Interviewer: The target is a thioredoxin family protein from Flavobacteriaceae.

Target sequence: MKTEIIQGLLNSYTYSEYRKSLADLLVQGKSSGNDQSEDHLYYSQLNQTRMNRLDKTLQIPEDVLEKLKNIKNEYTWLVLAEGWCGDVAQIAPVLSKISSVTDKINLRFVFRDANDPLMSCFLTNDARAIPKVIILDNENKELKATWGPRPEGATNLIKNYKAQHGIVDQTAKKELQLWYLHDKGKSTMEELTSIMMRLEELVHHKTYN

Starting binder: SEEDEQAEAHERALIDLQQKFALIRELGVDAIPEARRLFEEARSIVDESDLPDDERAELERLLQIARNYLEAVEAAQ

Folding the sequences together gives this model.
């Protein structure tokens, strides 16, 4: 696990480098990842368009901003992602916005299909689900927490849809994208901020004990 | 707000375009005239959108990917 994390960090991009890499691939008629199907190409372009608007419009609620400003320890967020993934497109801009309001979170992105040993360490119910946010202390790269692939509301939407209909079809995908649209990144922000506050509390107790 | 309305219109256009492309891909070589009709419906979504020029240009790139697919399928006949 530690070796895979370090190798992932060496292969990582900033958010702007990640977005540029995706744009350059699209100019070449390619998506990210191993699967170069027409579907993944289309979804990659669609997701770039979605992220362009999210980069312009996301806002951090004042209470979330206050908590983020109070983070005292330094962390690295290493994110497994791919350009064709709709959940990544809805979440990556939120992560960038969070990292922009504090110098305590070093945000890094890695491509899932270019980092198979790392992805294999961070499965969700035995699946290679993305995005996956790996939260490390910055000094020694120790694993502190993980988050993903979806906020609870989005996870429950898909779970309930699948229980009712038996499959996750295009209607389910539409409902999921509308859910993200109306949530405005707030659930993702709140869940990640809660994790960070818990980590700050654990470090504080250790320091004074 | 005007920004919230534009964001919803933008996402709904993306959802509609995604569904049209999924149907075009499902049809493939078996019903090229129907796939072309679905492409023209996608064209109309973009042409009728009330979005800023930069966002409309991004939707045009989606149409180009779909057109390239249809041309490749037709050439394989």
């Amino acid at each position: 696990m530690k070796t895979e994390i370090i190798q992932g960090l060496l292969n990582s991009y900033t958010y702007s480098e990640y977005r540029k890499s995706l744009a350059d691939l699209l100019v070449q008629g390619k998506s990210s990842g191993n699967d170069q199907s027409e579907d993944h190409l289309y979804y990659s372009q669609l997701n770039q368009t979605r992220m362009n608007r999210l980069d312009k419009t996301l806002q951090i609620p004042e209470d979330v901003l206050e908590k983020l400003k109070n983070i005292k320890n330094e962390y690295t967020w290493l994110v497994l992602a791919e350009g064709w993934c709709g959940d990544v497109a809805q979440i990556a801009p939120v992560l960038s916005k969070i990292s922009s309001v504090t110098d305590k979170i070093n945000l890094r992105f890695v491509f899932r299909d270019a980092n198979d040993p790392l992805m294999s360490c961070f499965l969700t119910n035995d699946a290679r689900a993305i995005p996956k946010v790996i939260i490390l202390d910055n000094e020694n790269k120790e694993l502190k927490a993980t988050w993903g692939p979806r906020p609870e509301g989005a996870t429950n939407l898909i779970k309930n849809y699948k229980a009712q209909h038996g499959i996750v079809d295009q209607t389910a995908k539409k409902e999921l994208q509308l859910w993200y649209l109306h949530d405005k990144g707030k659930s993702t922000m709140e869940e990640l901020t809660s994790i960070m506050m818990r980590l700050e509390e654990l470090v504080h107790h250790k320091t004074y004990n | 707000s005007e920004e919230d309305e534009q964001a919803e219109a933008h996402e709904r256009a993306l959802i509609d375009l995604q569904q049209k492309f999924a149907l075009i891909r499902e049809l493939g070589v078996d019903a090229i005239p129907e796939a072309r009709r679905l492409f023209e419906e996608a064209r109309s979504i973009v042409d009728e959108s009330d979005l800023p020029d930069d966002e409309r240009a991004e939707l045009e790139r989606l149409l180009q990917i779909a057109r390239n697919y249809l041309e490749a399928v037709e050439a394989a006949q």

The structures and outcomes discussed here are all computed, not measured.

In the binder's first helix, L14 rests against the target's L46, T49 and R50. Is L14A predicted to give the target a stronger partner?

Designer: No, a far weaker one. Alanine reaches only L46, and the binder's E55 loses its salt bridge to the target's R53. A methyl group probably fills too little of the space leucine occupied.

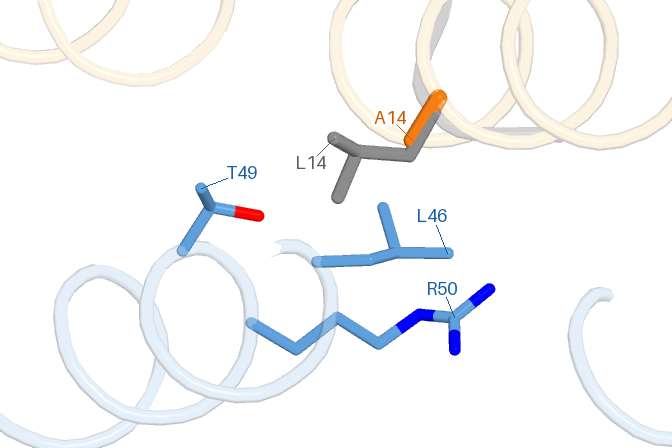
L14A beside the target's L46, T49 and R50, with the old side chain gray, the new one orange and target residues blue. The close-ups each come from a single predicted structure, whose polar contacts are dashed; the description keeps to bonds found in a majority of the models.

Interviewer: The binder's L17 makes a backbone hydrogen bond with the target's Y42, E58 touches T49 and hydrogen-bonds to N52, and L59 grazes T49. Would L17M+E58H+L59M likely compromise the hold?

Designer: Yes, it likely would. M17 keeps its bond, but M59 has no lasting contact, and H58 gives up N52 for the target's Q48 and a hydrogen bond to T49. The blame can't be assigned to any one mutation.

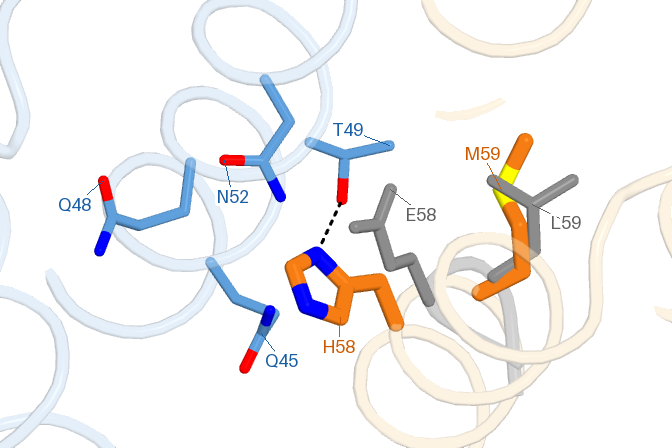
E58H and L59M with the target's Q45, Q48, T49 and N52.

Interviewer: E40, in the binder's second helix, makes no regular contact with the target. Gain, loss or no change from E40R?

Designer: Essentially no change is predicted. Arginine also stays clear of the target, which probably explains why reversing the charge matters so little. The starting design remains the current lead.

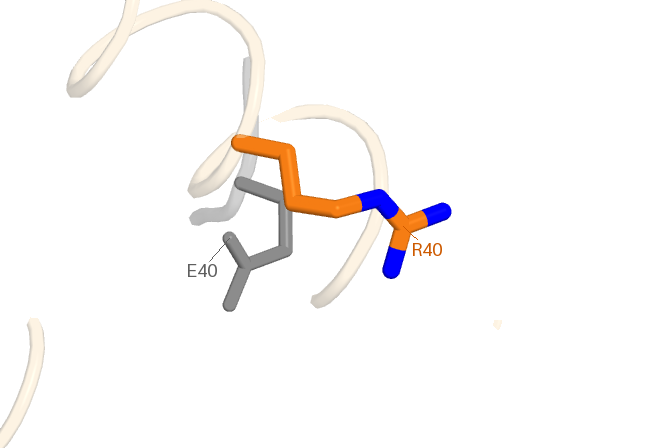
E40R, with no target residue near enough to draw.

Interviewer: The binder's I15 lies against the target's K174, Q177 and L178. Should I15D make a stronger partner than the current lead?

Designer: No, a much weaker one in the prediction. Aspartate keeps only K174, and the binder's L14 slips off the target's L46 and R50. Despite the lysine, this patch seems to want a nonpolar side chain covering L178 and the carbon stems of its neighbors.

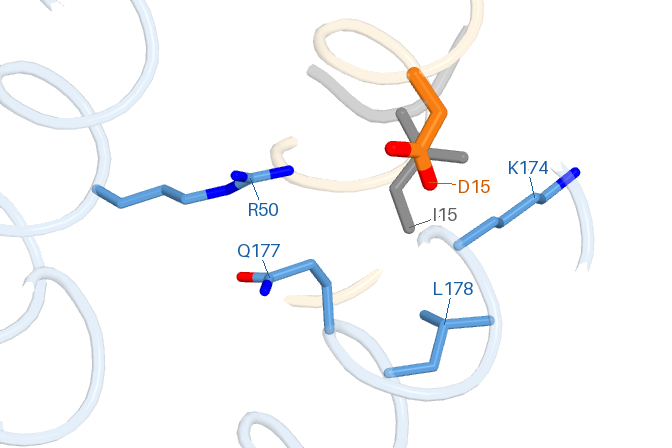
I15D with the target's R50, K174, Q177 and L178.

Interviewer: Would L14M, replacing the binder leucine that sits on the target's L46, T49 and R50, be expected to loosen the hold?

Designer: Yes, severely. Methionine retains L46 and T49 but misses R50. Being hydrophobic and similar in size apparently isn't enough; leucine's branched shape may be what fits.

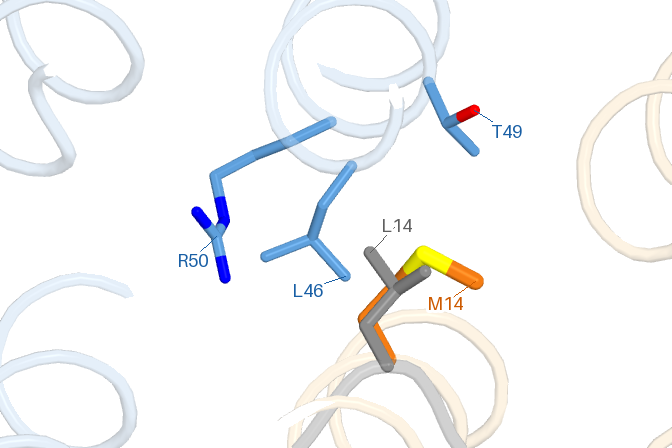
L14M with the target's L46, T49 and R50.

Interviewer: In the binder's third helix, L62 nestles against the target's Y42, Q45 and L46. Gain, loss or no change from L62M?

Designer: A predicted loss. Methionine touches the same residues, so the contacts don't explain it. Its longer, more flexible chain may settle less well there.

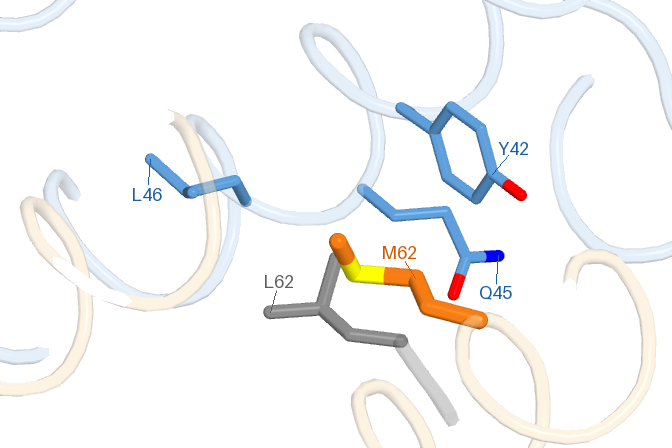
L62M with the target's Y42, Q45 and L46.

Interviewer: Does L62F, putting a ring in place of that leucine beside the target's Y42, Q45 and L46, yield a stronger predicted partner?

Designer: No, a far weaker one. Phenylalanine keeps those neighbors, but the binder's F21 loses touch with the target's E38. Taken with methionine, this suggests little room for anything longer or bulkier than leucine.

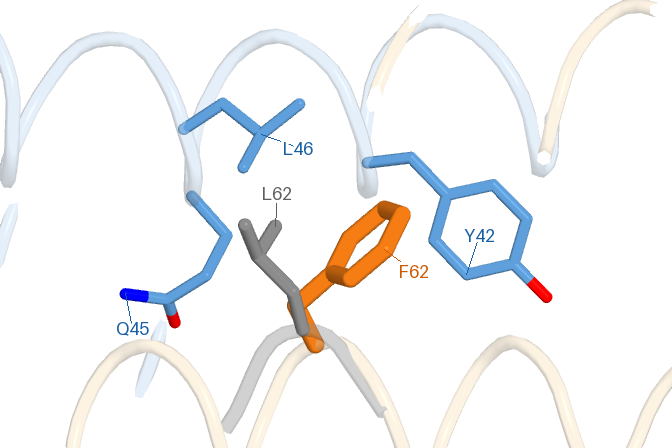
L62F with the target's Y42, Q45 and L46.

Interviewer: Is L14Y likely to compromise the grip, given the binder leucine's contacts with the target's L46, T49 and R50?

Designer: Very likely, and by a lot. The mutant has no reliable predicted placement on the target, so I can't describe new contacts. Tyrosine may simply be too large for the site.

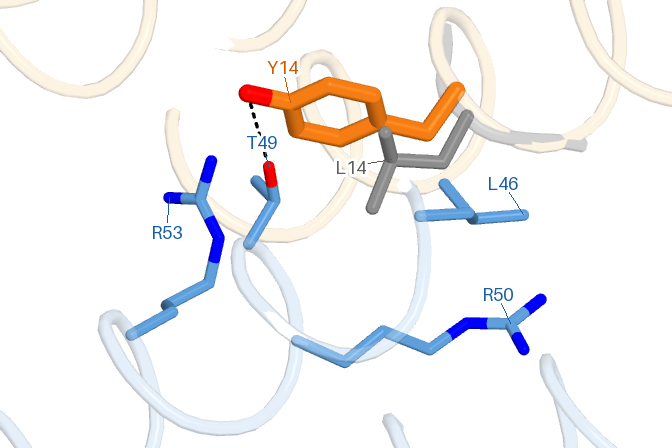
L14Y with the target's L46, T49, R50 and R53.

Interviewer: The binder's H10 touches the target's T49 and R53, L14 touches L46, T49 and R50, and F21 touches E38 and Y42. What is the forecast for H10F+L14N+F21Y: gain, loss or no change?

Designer: A large loss. F10 shifts to L46 and T49, N14 touches L46 and hydrogen-bonds to Y42, and Y21 has no stable contact. Losing L14 is a plausible cause, given the earlier mutants, but these mutations aren't separated.

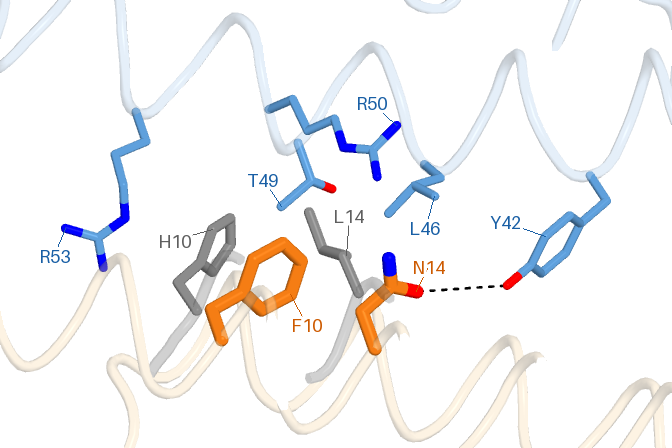
L14N and H10F with the target's Y42, L46, T49, R50 and R53.

Interviewer: The binder's E11 forms a salt bridge with the target's R50 and leans on L181. Would E11I give the target a stronger partner?

Designer: No, the modelled partner is much weaker. Isoleucine touches L181 and R53 but loses R50, and the binder's L14 and F21 each shed a contact. An uncharged side chain can't pair with arginine, and that pairing probably helps position the helix.

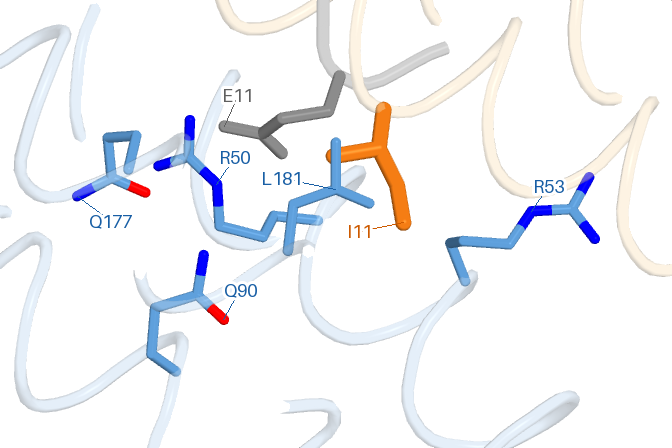
E11I with the target's R50, R53, Q90, Q177 and L181.

Interviewer: The binder's L14 contacts the target's R50 as well as L46 and T49. Would L14E be expected to undermine the hold?

Designer: Yes, greatly, and the prediction finds no trustworthy arrangement for the complex. Even with arginine nearby, burying a carboxylate where leucine sat is probably too costly.

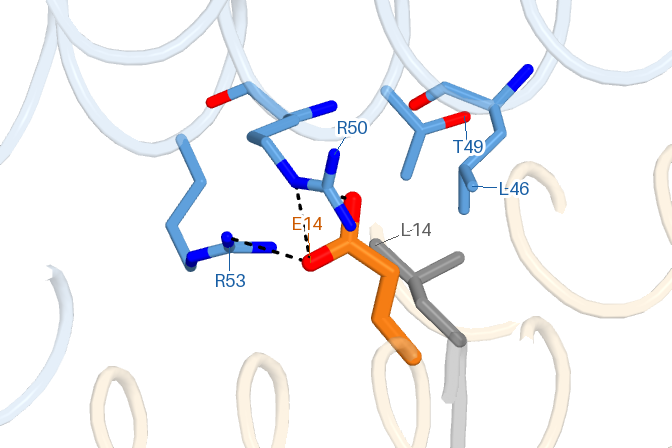
L14E with the target's L46, T49, R50 and R53.

Interviewer: I65, in the binder's third helix, sits against the target's L41, Y42 and Q45. Gain, loss or no change from I65Q?

Designer: A computed loss. Glutamine stays on Y42 and adds a backbone hydrogen bond with it, but lets go of L41 and Q45. That bond seems a poor exchange for isoleucine's broader nonpolar contact.

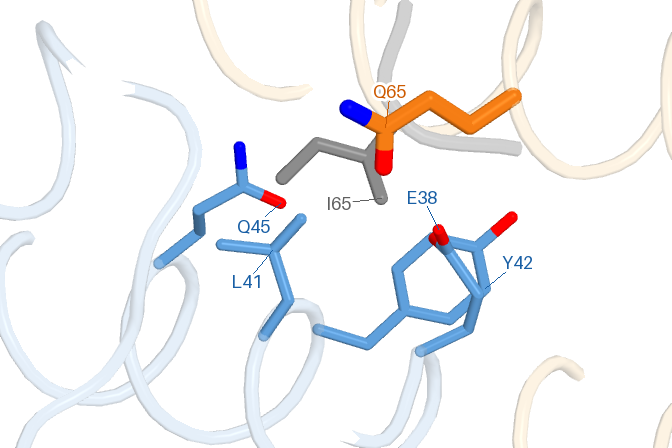
I65Q with the target's E38, L41, Y42 and Q45.

Interviewer: The binder's E58 touches the target's T49 and hydrogen-bonds to N52. Is E58R predicted to make a stronger partner?

Designer: No, a weaker one. Arginine leaves N52, hydrogen-bonds to Q45 and T49, and touches Q48, while the binder's H10 and L14 lose contacts. The long, positive side chain may nudge the first helix out of place on an already basic surface.

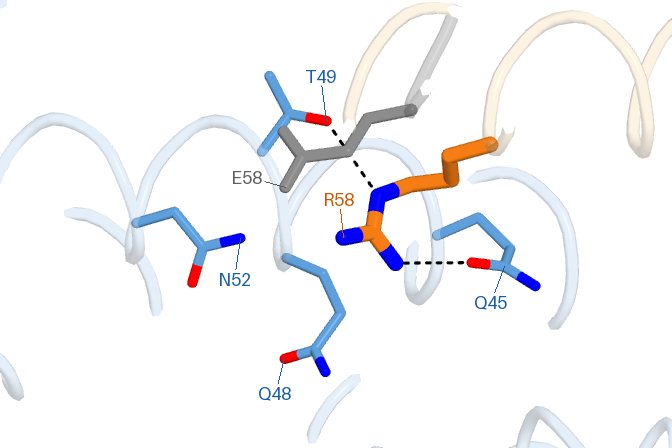
E58R with the target's Q45, Q48, T49 and N52.

Interviewer: The binder's D47, in its second helix, has no consistent target contact. Would D47N likely compromise the hold?

Designer: Unlikely; the hold is predicted to tighten. Asparagine makes no consistent contact either, so the interface offers no explanation. Removing a negative charge might act indirectly, through the binder's own fold. D47N is carried forward as the current lead.

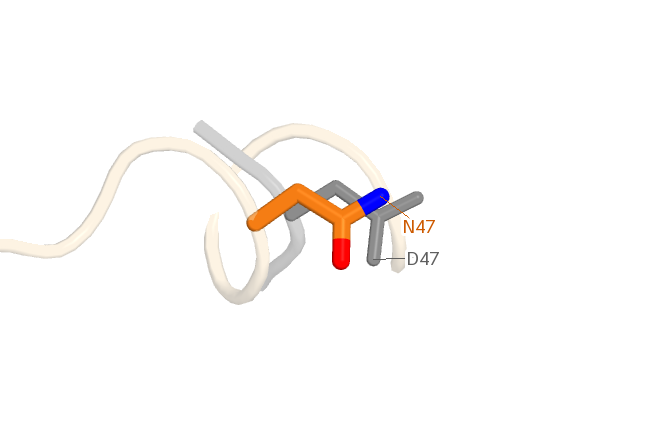
D47N, with no target residue close enough to show.

Interviewer: The binder's L14 meets the target's L46, T49 and R50, F21 meets E38 and Y42, and D54 forms a salt bridge with K56. Gain, loss or no change from L14F+F21G+D54E?

Designer: A large predicted loss. F14 only brushes L46, while G21 and E54 make no lasting contact. A ring may fit poorly at 14, and glycine removes a side chain and tends to destabilize helices, but their shares are unknown.

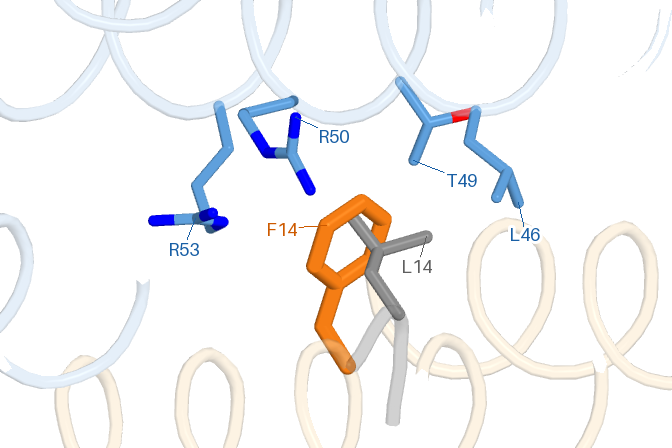
L14F with the target's L46, T49, R50 and R53.

Interviewer: The binder's E8 and E11 both touch the target's L181, E11 pairs with R50, and F21 rests on E38 and Y42. Should E8Y+E11K+F21L give a stronger partner than the current lead?

Designer: No, it is predicted to be far weaker, with no dependable docked position. Lysine at 11 would put a positive charge near R50, a reasonable suspect, though the other mutations may contribute.

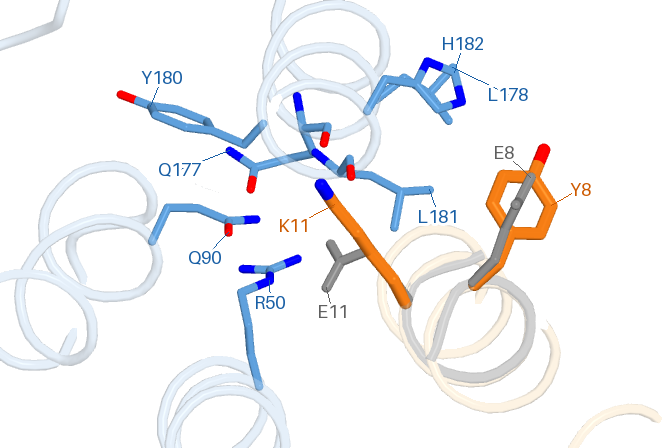
E11K and E8Y laid onto the earlier design's pose, with the target's R50, Q90, Q177, L178, Y180, L181 and H182.

Interviewer: The binder's F21 lies on the target's E38 and Y42, E60 has no regular contact, and L62 lies on Y42, Q45 and L46. Would F21H+E60R+L62P likely weaken the hold?

Designer: Unlikely; it would probably tighten. H21 keeps both neighbors and adds a hydrogen bond to E38, R60 stays off the target, and P62 keeps leucine's partners. The target's L46 now meets the binder's L17 instead of L14.

Histidine offers a ring that can also donate a hydrogen bond, and compact proline may suit a tight site, although it usually strains a helix. None can be credited alone. All three join D47N in the current lead.

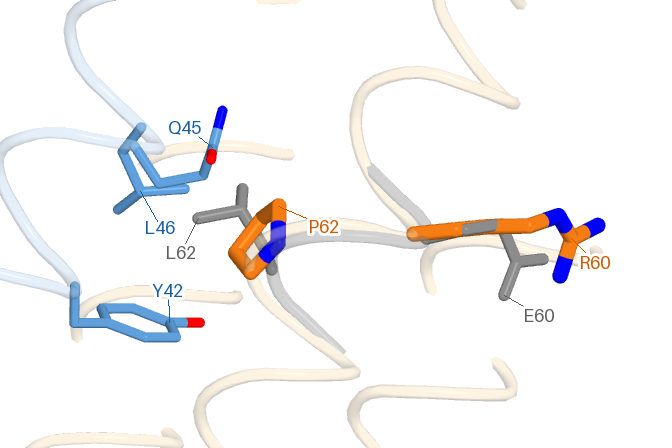
L62P and E60R with the target's Y42, Q45 and L46.

Interviewer: The binder's Q18 touches the target's Y43 and L46, P62 touches Y42, Q45 and L46, and I65 touches L41, Y42 and Q45. Gain, loss or no change from Q18R+P62L+I65T?

Designer: A large loss is predicted. R18 keeps only Y43, L62 has proline's partners, and T65 hydrogen-bonds to Q45 and stays on Y42 but loses L41. The binder's H21 also parts from the target's E38. Thinner packing at 18 and 65 may be responsible, so this doesn't show that proline beats leucine.

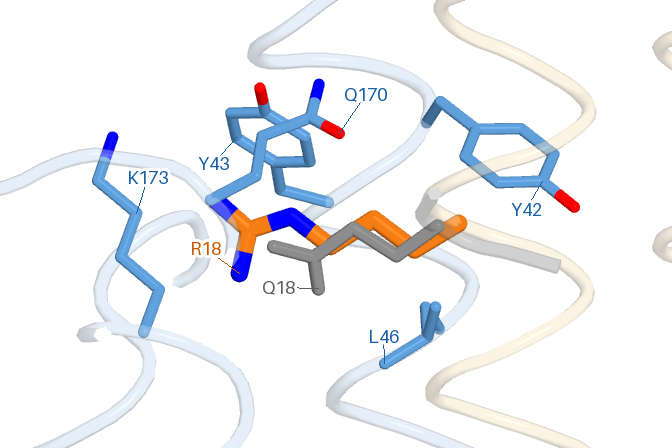
Q18R with the target's Y42, Y43, L46, Q170 and K173.

Interviewer: Which design comes out best overall?

Designer: The one carrying F21H+D47N+E60R+L62P. It is predicted to bind far better than the starting design, with a confidently modelled interface.

Final binder: SEEDEQAEAHERALIDLQQKHALIRELGVDAIPEARRLFEEARSIVNESDLPDDERAELRRPLQIARNYLEAVEAAQ

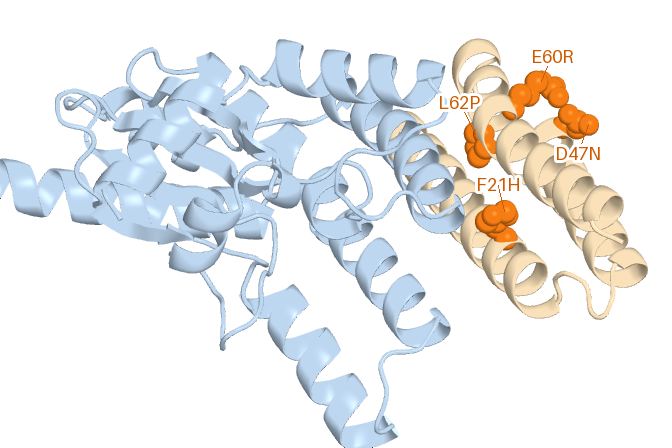
The final complex, with the target pale blue, the binder pale orange and side chains that differ from the start as orange spheres.

Interviewer: What does this target want from a binder?

Designer: The predictions favor close-fitting packing from the binder's first and third helices. That means leucine at 14 against the target's T49 and R50, isoleucine at 15 against K174, Q177 and L178, and isoleucine at 65 against L41, Y42 and Q45. At 62 they favor nothing larger than leucine.

Around that packing, they favor glutamate at 11 for the target's R50 and at 58 for N52. Histidine at 21, bonding to E38, and proline at 62 belong to the best design, but are supported only in combination with E60R. Asparagine at 47 helps for reasons the contacts don't reveal.

They argue against replacing L14, even with another hydrophobic residue, against trading the packing at 15 or 65 for polar side chains, and against removing the acid at 11 or putting arginine at 58.